MinD/ParA family protein (Nitrososphaerota): minibinder substitution notes

The target is a MinD/ParA family protein from Nitrososphaerota, and the binder is a 93-residue minibinder.

Target sequence: MTLNIAVHSFKGGTGKSTITANLAVLLALEGRRVGVLDLDLAGPGLHVLFEMTPDEIKHTLNDYLLGLCSSEDIAIDLTEKMNLKQGSLVFVPASFKAEDIIKVLSKGYEIGMFRDALAVISRLHRLDYMIIDTHPGIEKSTLVSMGICDMNIIISRMDSQDIFGTGVMLEVTRVLEKPQILIANMIPPGVDKEKVRARLETLFNAKVITAIPFYTEILRALSSEVFVLKNPNHDFSTALRPAIEALEVKANLP

Starting binder, the first baseline: DRDFDDILDLLFNHDSFDPLLKIIRKLVSVTGDDDSDEDEFDPVLEEFESLAKEIEKLRKQSDDEDEKKALQLLLKIVQRMMPYFERQVSALQ

Predicted starting complex, target first:
């Protein structure tokens, strides 16, 4: 049975796509069968992180949602590209072409079509995990993914607007009775991350599973590579372990 | 659960959903803007109250039990958001 995970943030620039890709690869490095899907239909970026060339992408999530192909056609096996020895990784891209973006956003998409794609892709590839990168902000597609996924990861920075928006997301997951975990990311230098963690846990009445400092090395990658592949022991990679552990606890519950 | 997923479909595709998102975005924008004052909050909170009344009216008028359940979830979202934002307004005063 596949654990469907949606990754959210209120604002852009929180490192959400970076965390999504690195969590997926960390699970696959440990021998899991992992899918990663780009649901950021207005501003997709996972294809850049996975270093995809145009000829590697034949069909996108957009094509499926527009009825132009079947859900079996949109998952791309990245196992060999990521040099994975034990696990597997499949990727569902979103289109970065303006006309495809406009068509899907104008039409909307049916929740049933999206849910059916998750089920088909998960069964076809025998996935342990499907990790979904959402569009930042409070919008229909974000809230839909909160309701249909098994687990929600919410990523927050420390600015007041992001904190207030994160609180809204947490309240919605509570109404939908969906579990969530919170990651504090890009904590500035000189800030005591444990005090930040404690303050956010009180403010949100929710667990902050990890508090991740800002790392210059991640910024230098310019969102163009999966950092943990070459840096498995870096503090960034280690800081993701508590989230990995929480996901595996959830996946193994009866 | 297939039945719960069907209710989520009705919720997220209901005509009341987009107005809810607009009001939430307004409140987050006003709450996070240091230039905002309490005069900007009260009209938006009144929009929440008005939306809650409309959702309850639609729920009572509906003959569809699944639509009633979807509207009940939508109403819960509104009802949970109002005290959250009211607390934020009070903290600014």
């Amino acid at each position: 049975m596949t654990l469907n995970i949606a990754v959210h943030s209120f604002k852009g620039g929180t490192g959400k796509s970076t965390i999504t890709a690195n969590l997926a690869v960390l699970l696959a490095l440990e021998g899991r069968r992992v899918g990663v899907l780009d649901l950021d239909l207005a501003g997709p970026g996972l294809h850049v992180l996975f270093e995809m060339t145009p000829d590697e992408i034949k069909h996108t999530l957009n094509d499926y949602l527009l009825g132009l192909c079947s859900s079996e056609d949109i998952a791309i096996d990245l196992t060999e590209k990521m040099n994975l020895k034990q696990g597997s990784l499949v990727f569902v891209p979103a289109s970065f072409k303006a006309e495809d973006i406009i068509k899907v956003l104008s039409k909307g998409y049916e929740i049933g079509m999206f849910r059916d794609a998750l089920a088909v892709i998960s069964r076809l590839h025998r996935l342990d995990y499907m990790i979904i990168d959402t569009h930042p902000g409070i919008e229909k597609s974000t809230l839909v993914s909160m309701g249909i996924c098994d687990m929600n990861i919410i990523i927050s920075r420390m600015d007041s607007q992001d904190i207030f928006g994160t609180g809204v997301m947490l309240e919605v997951t509570r109404v939908l009775e969906k579990p969530q975990i919170l990651i504090a990311n890009m904590i500035p230098p000189g800030v005591d991350k444990e005090k930040v963690r404690a303050r956010l846990e009180t403010l949100f009445n929710a667990k902050v599973i990890t508090a991740i400092p800002f790392y210059t090395e991640i910024l230098r990658a310019l969102s163009s590579e999966v950092f943990v592949l070459k840096n498995p022991n870096h503090d960034f990679s280690t800081a993701l372990r508590p989230a990995i552990e929480a996901l595996e606890v959830k996946a193994n519950l009866p | 659960d297939r039945d719960f997923d069907d209710i989520l479909d009705l919720l997220f595709n209901h005509d009341s959903f987009d107005p809810l998102l607009k009001i939430i975005r307004k409140l987050v924008s006003v709450t996070g803007d240091d230039d905002s004052d309490e005069d900007e909050f009260d009209p938006v909170l009144e929009e929440f109250e008005s939306l809650a009344k409309e959702i309850e009216k639609l729920r009572k008028q509906s003959d569809d039990e699944d639509e009633k359940k979807a509207l009940q979830l939508l109403l819960k979202i509104v009802q949970r958001m109002m005290p959250y934002f009211e607390r934020q307004v009070s903290a600014l005063q």

All structures and binding effects on this page are computed predictions; none has been measured.

1. The first candidate carries two substitutions on the binder's helix 4, K76F and R80E. In the baseline, K76 rests against the target's V175. R80 forms a salt bridge with the target's E171 and also touches R174 and V175, although R174 carries the same charge. The K76F, R80E variant behaves as a badly compromised binder in the prediction, so the baseline stays. The model cannot place either new side chain with confidence, so there are no new contacts to read. A likely contributor is that R80E sets a negative charge near E171, but the share of K76F is not isolated.

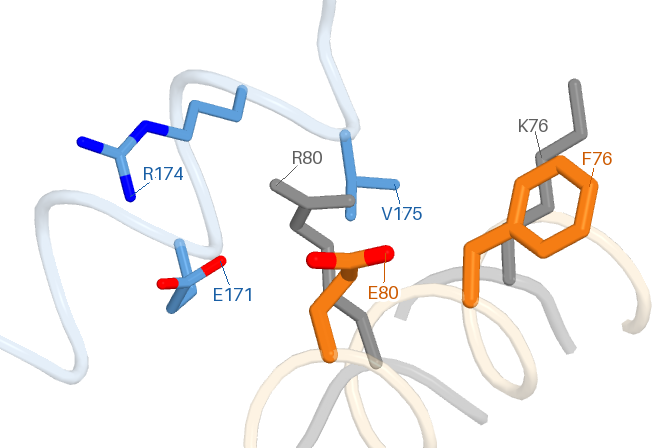
Close-up of K76F and R80E, with the old side chains in gray, the new ones in orange and the target's E171, R174 and V175 in blue. These views use one predicted model apiece and draw its polar contacts as dashes; the text follows the consensus of the predictions, so the two can differ.

2. The next substitution is Q88M, near the end of helix 4, where Q88 lies against the target's F164. Effect on affinity, Q88M: predicted beneficial, by a plain margin, and the variant becomes the baseline. M88 keeps the F164 contact and adds the target's L203. The likely reason is that a flexible, hydrophobic side chain suits these two hydrophobic residues better than a polar amide. The gain comes despite the loss of a hydrogen bond from F12's backbone to the target's K140.

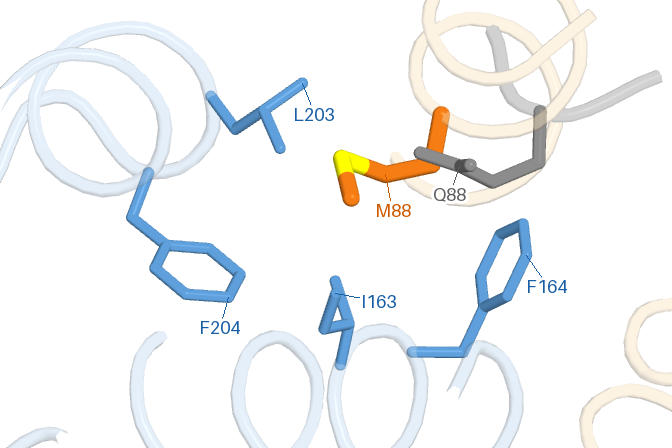
Close-up of Q88M, with the old binder laid onto the new pose, beside the target's I163, F164, L203 and F204.

3. This candidate has L21I on helix 2, where L21 touches the target's I138 and E139. Once L21I is made, the predicted interaction with the target is preserved, much as in the baseline, which is kept. I21 still meets I138 but no longer E139. The two side chains are hydrophobic and equal in size, which probably explains why so little changes.

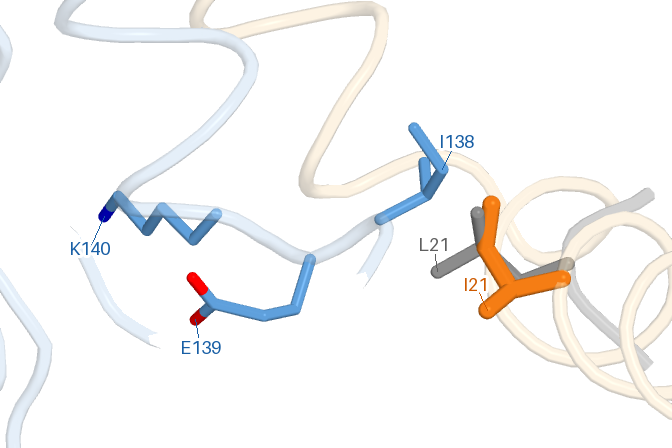
Close-up of L21I beside the target's I138, E139 and K140.

4. Here the substitution is F4Q on helix 1, where F4 sits against the target's G147. After F4Q, the binder is predicted to hold on to the target about as tightly as the baseline does, and the baseline is unchanged. Q4 makes no lasting contact with the target. The lost aromatic contact was therefore probably worth little to begin with.

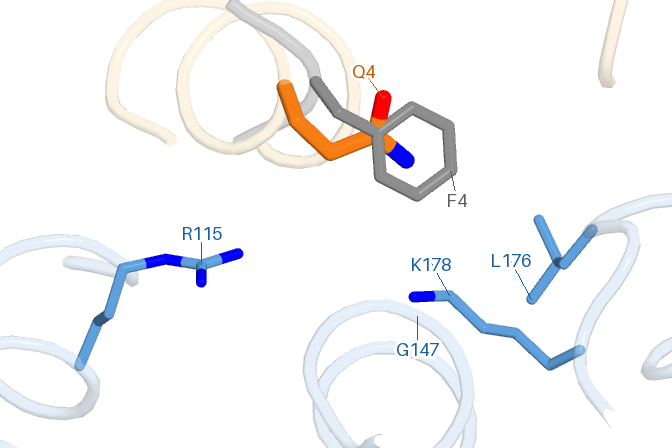
Close-up of F4Q beside the target's R115, G147, L176 and K178.

5. Two substitutions come together: I24V on helix 2 and Y84Q on helix 4. I24 touches the target's V168. Y84 uses its side chain to hydrogen-bond to the backbone of the target's F164 and G167, and it also lies against G167, V168 and E171. Provided I24V and Y84Q are both present, the binder's hold on the target is predicted to loosen, plainly, and the baseline stays. V24 keeps its V168 contact. Q84 keeps only E171 and hydrogen-bonds to the backbone of L203 instead. The loss of tyrosine's broader contacts may be responsible, but the pair was not separated.

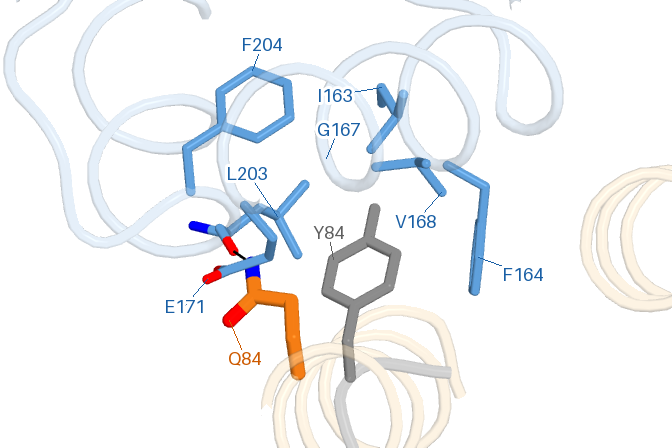
Close-up of Y84Q beside the target's I163, F164, G167, V168, E171, L203 and F204.

6. This candidate has R80W on helix 4. R80 forms a salt bridge with the target's E171 and touches V175, with the like-charged R174 close by. Per the model, R80W probably lowers affinity for the target, and by a large amount, so the baseline is kept. W80 lies against R174 and V175, but the salt bridge is gone, and neighboring M81 also loses its contact with E171. An uncharged ring cannot replace the arginine's charge pairing, which is the likely reason.

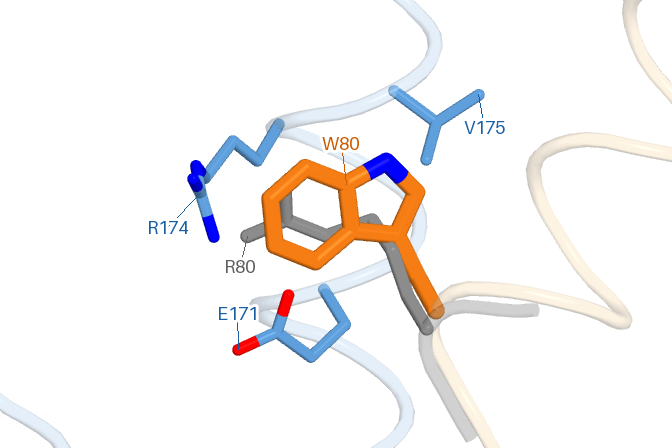
Close-up of R80W beside the target's E171, R174 and V175.

7. The substitutions here are L8M on helix 1 and L21F on helix 2. L8 touches the target's G147, while L21 meets I138 and E139. The L8M, L21F variant behaves, in the prediction, as a binder equivalent to the baseline, which remains in place. M8 shifts to the target's I111 and L143, and F21 keeps I138 alone. Elsewhere, L73 gains L176, while F17 loses K140 and F85 loses F164. All the side chains involved in the exchange are hydrophobic, which may be why the pair is tolerated.

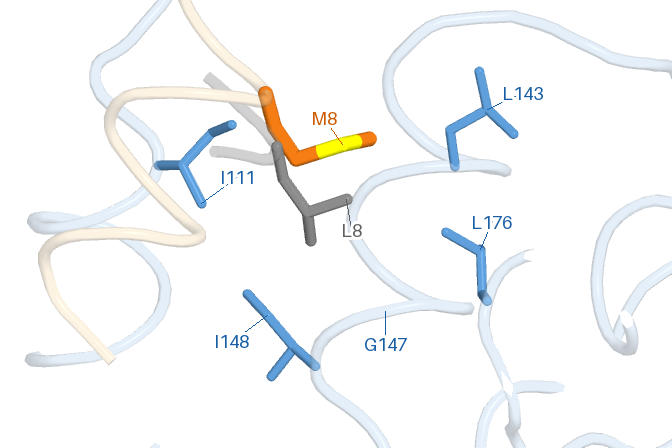
Close-up of L8M beside the target's I111, L143, G147, I148 and L176.

8. Two nearby helix 2 positions change together: V28I and G32S. V28 touches the target's F10, Q161 and F164, while G32 comes only marginally near S160 and Q161. Effect on affinity, V28I with G32S: predicted beneficial, plainly so, and this variant becomes the baseline. I28 keeps its contacts and adds V168, while S32 now meets S160, Q161 and F164. Added side-chain contact at both positions is the likely reason, though nothing shows which substitution matters more.

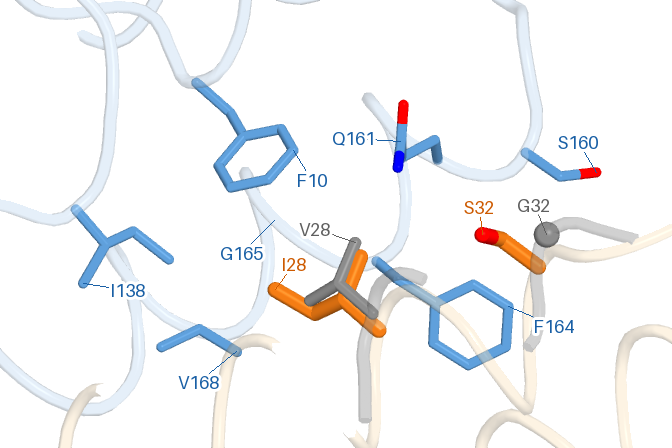
Close-up of V28I and G32S beside the target's F10, I138, S160, Q161, F164, G165 and V168.

9. The substitution is T31L, also on helix 2, where T31 rests against the target's F164. Once T31L is made, the interaction with the target is predicted to be strengthened, by a plain margin, and the variant becomes the baseline. L31 touches the same F164. Leucine is larger and more hydrophobic than threonine, which probably suits this aromatic neighbor. Contacts elsewhere shift in both directions: I77 gains V172, for example, while F85 loses F164 and V168.

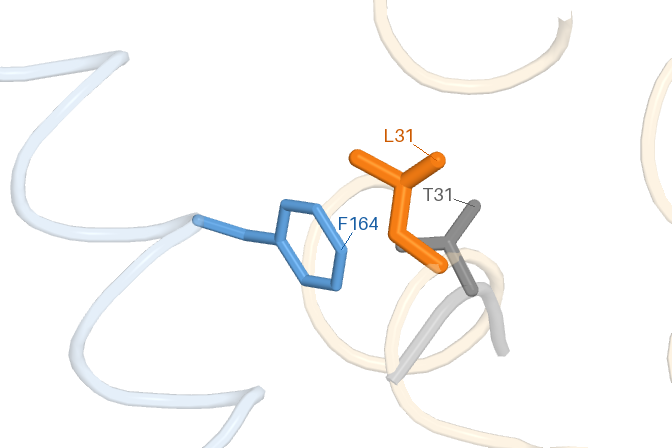
Close-up of T31L beside the target's F164.

10. This candidate has M81E on helix 4, where M81 touches the target's V168 and E171. After M81E, the binder is predicted to hold on to the target more loosely than the baseline does, a plain drop, so the baseline stays. E81 touches the same two residues. The contacts are kept but the chemistry is not: a negative charge now sits beside the target's own E171 and the hydrophobic V168, which is the likely reason.

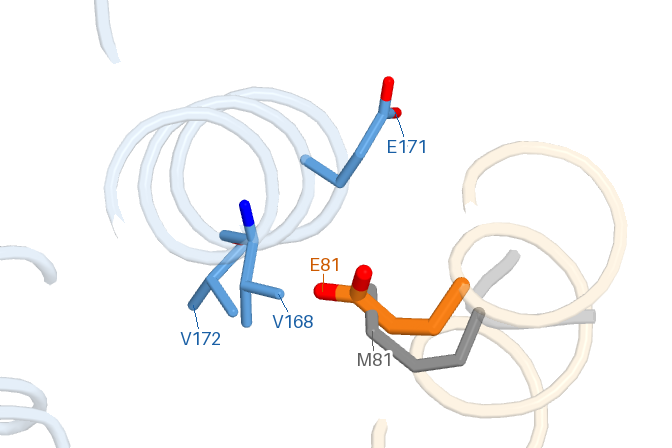
Close-up of M81E beside the target's V168, E171 and V172.

11. Position 88 on helix 4 changes again, this time by M88W. M88 touches the target's F164 and L203. Provided M88W is present, the binder's hold on the target is predicted to loosen, by a large margin, and the baseline is kept. W88 retains both contacts and even adds I163, so its own contacts do not explain the result. Its bulk may disturb the fit nearby, since S32, K76 and I77 each lose a target contact.

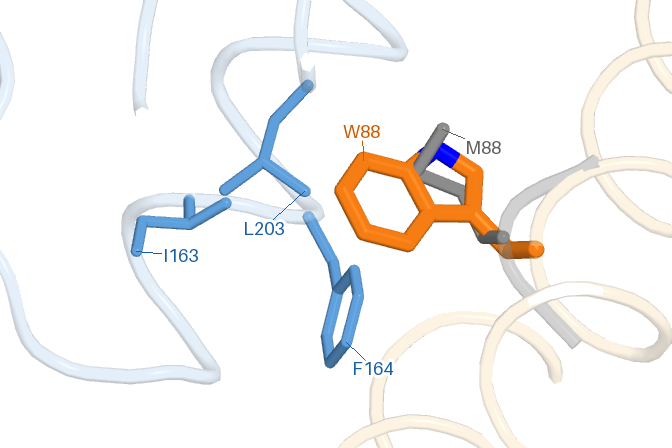
Close-up of M88W beside the target's I163, F164 and L203.

12. Two helix 4 substitutions are combined: M81E and Y84F. M81 touches the target's V168 and E171. Y84 hydrogen-bonds through its side chain to the backbone of F164 and lies against G167, V168 and E171. Per the model, M81E with Y84F probably lowers affinity for the target, plainly, and the baseline stays. E81 keeps its contacts, while F84 keeps G167 and E171 but loses V168 and, lacking a hydroxyl, the hydrogen bond. R87 also loses its salt bridge with E171. M81E alone is already predicted to be harmful, so any cost of Y84F remains uncertain.

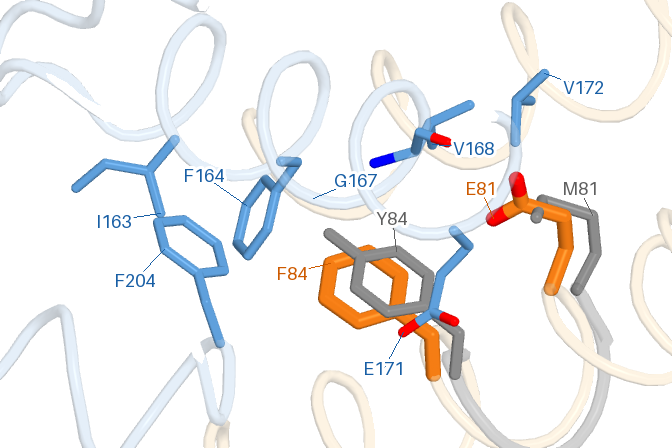
Close-up of M81E and Y84F beside the target's I163, F164, G167, V168, E171, V172 and F204.

13. The substitutions are L8Y on helix 1 and F17W on helix 2. L8 touches the target's G147, and F17 touches K140 and L143. The L8Y, F17W variant behaves, in the prediction, as a binder equivalent to the baseline, which is retained. Y8 keeps G147 and adds I111 and L176, while W17 keeps only L143. I28 loses G165 and V168. Gains and losses may simply offset each other.

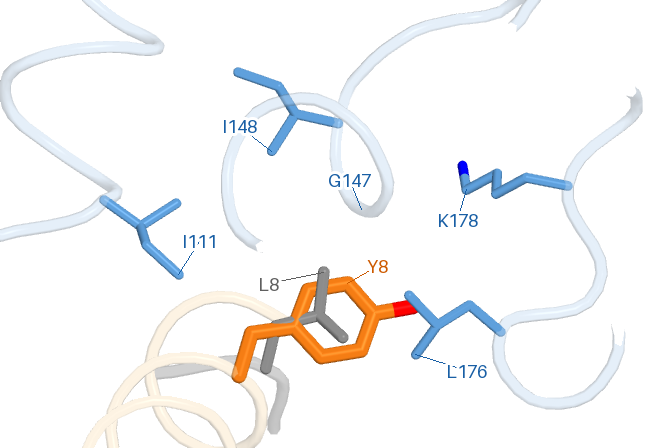
Close-up of L8Y beside the target's I111, G147, I148, L176 and K178.

14. Here the substitution is K57R on helix 3, where K57 has no lasting contact with the target. Effect on affinity, K57R: none expected, and the baseline is unchanged. R57 makes no lasting contact either. The swap keeps the positive charge and lies away from the interface, which fits the neutral result.

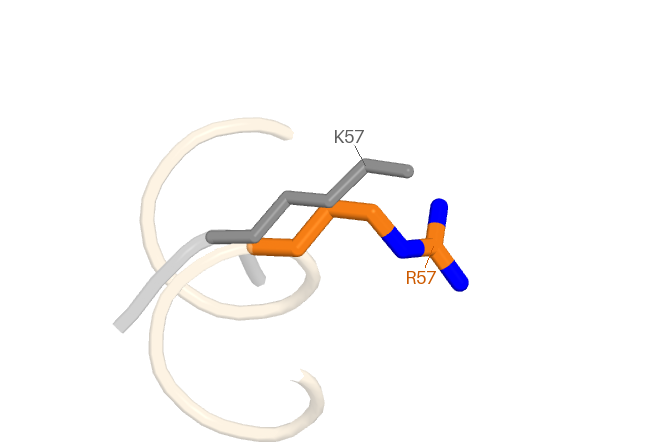
Close-up of K57R, with no target residue close enough to be drawn.

15. This candidate has S32I on helix 2, where S32 touches the target's Q161. Once S32I is made, the interaction with the target is predicted to be undermined, plainly, and the baseline stays. I32 touches more of the target: S160, Q161 and F164. However, I28 loses G165 and V168, and I77 loses V172. A bulky hydrophobic side chain beside the polar S160 and Q161 is a likely poor match.

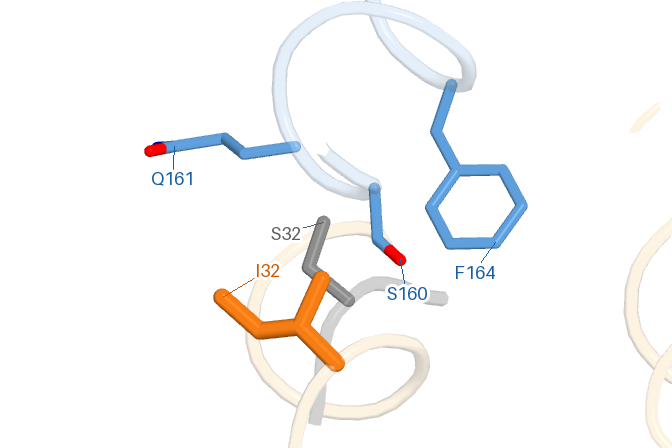
Close-up of S32I beside the target's S160, Q161 and F164.

16. L21I returns on helix 2, now in the current baseline, where L21 touches the target's I138 and E139. After L21I, the binder is predicted to hold on to the target about as tightly as the baseline does, so the baseline is kept. I21 has only a marginal contact with I138. As before, the close similarity of the two side chains probably explains the result.

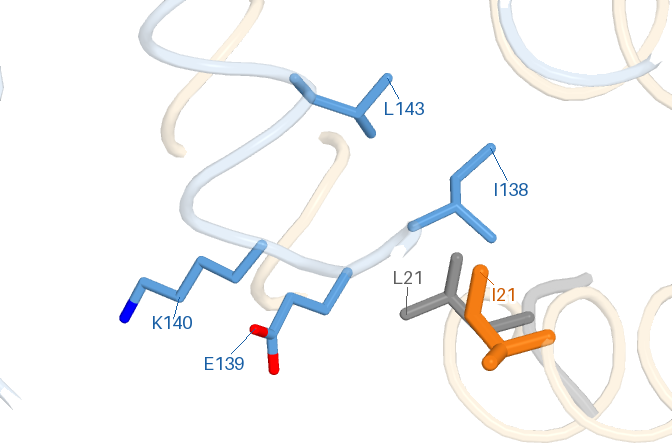
Close-up of L21I beside the target's I138, E139, K140 and L143.

The overall best design is therefore the baseline set by T31L, which carries V28I, T31L, G32S and Q88M. It is predicted to bind far better than the starting binder.

Final sequence: DRDFDDILDLLFNHDSFDPLLKIIRKLISVLSDDDSDEDEFDPVLEEFESLAKEIEKLRKQSDDEDEKKALQLLLKIVQRMMPYFERMVSALQ

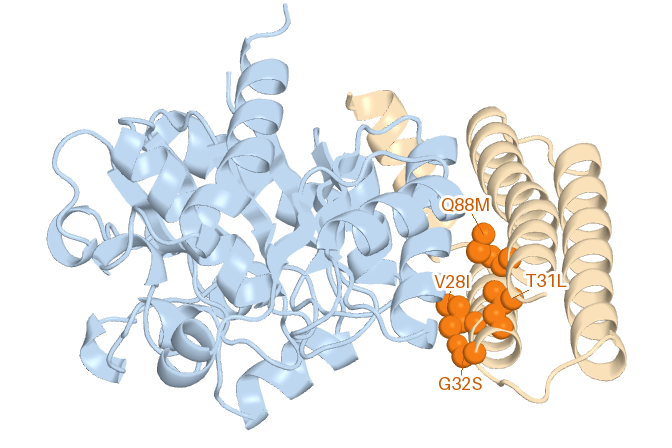
The whole final complex, with the target in pale blue, the binder in pale orange and the side chains that differ from the start as orange spheres.

What this target wants from a binder

The predictions favor a binder whose helices 2 and 4 carry most of the decisive contacts. On helix 4, position 80 needs a positive charge to pair with the target's E171; both glutamate and tryptophan there go with large predicted losses, although the glutamate came with K76F. Position 81 favors an uncharged, hydrophobic side chain, and glutamate is best avoided. Position 88 favors methionine against F164 and L203, over both polar glutamine and bulky tryptophan. Tyrosine is the safer choice at 84, but its replacements were only tried alongside other substitutions.

On helix 2, leucine at 31 suits F164. Isoleucine at 28 and serine at 32 are favored as a pair; at 32, isoleucine is predicted to be worse than serine, so more contact is not always better. Positions 4, 8 and 21 look tolerant, with 8 seen only in combinations. On helix 1, D5 pairs with the target's R115 and N13 hydrogen-bonds to K140. Both seem worth keeping, though neither was tested.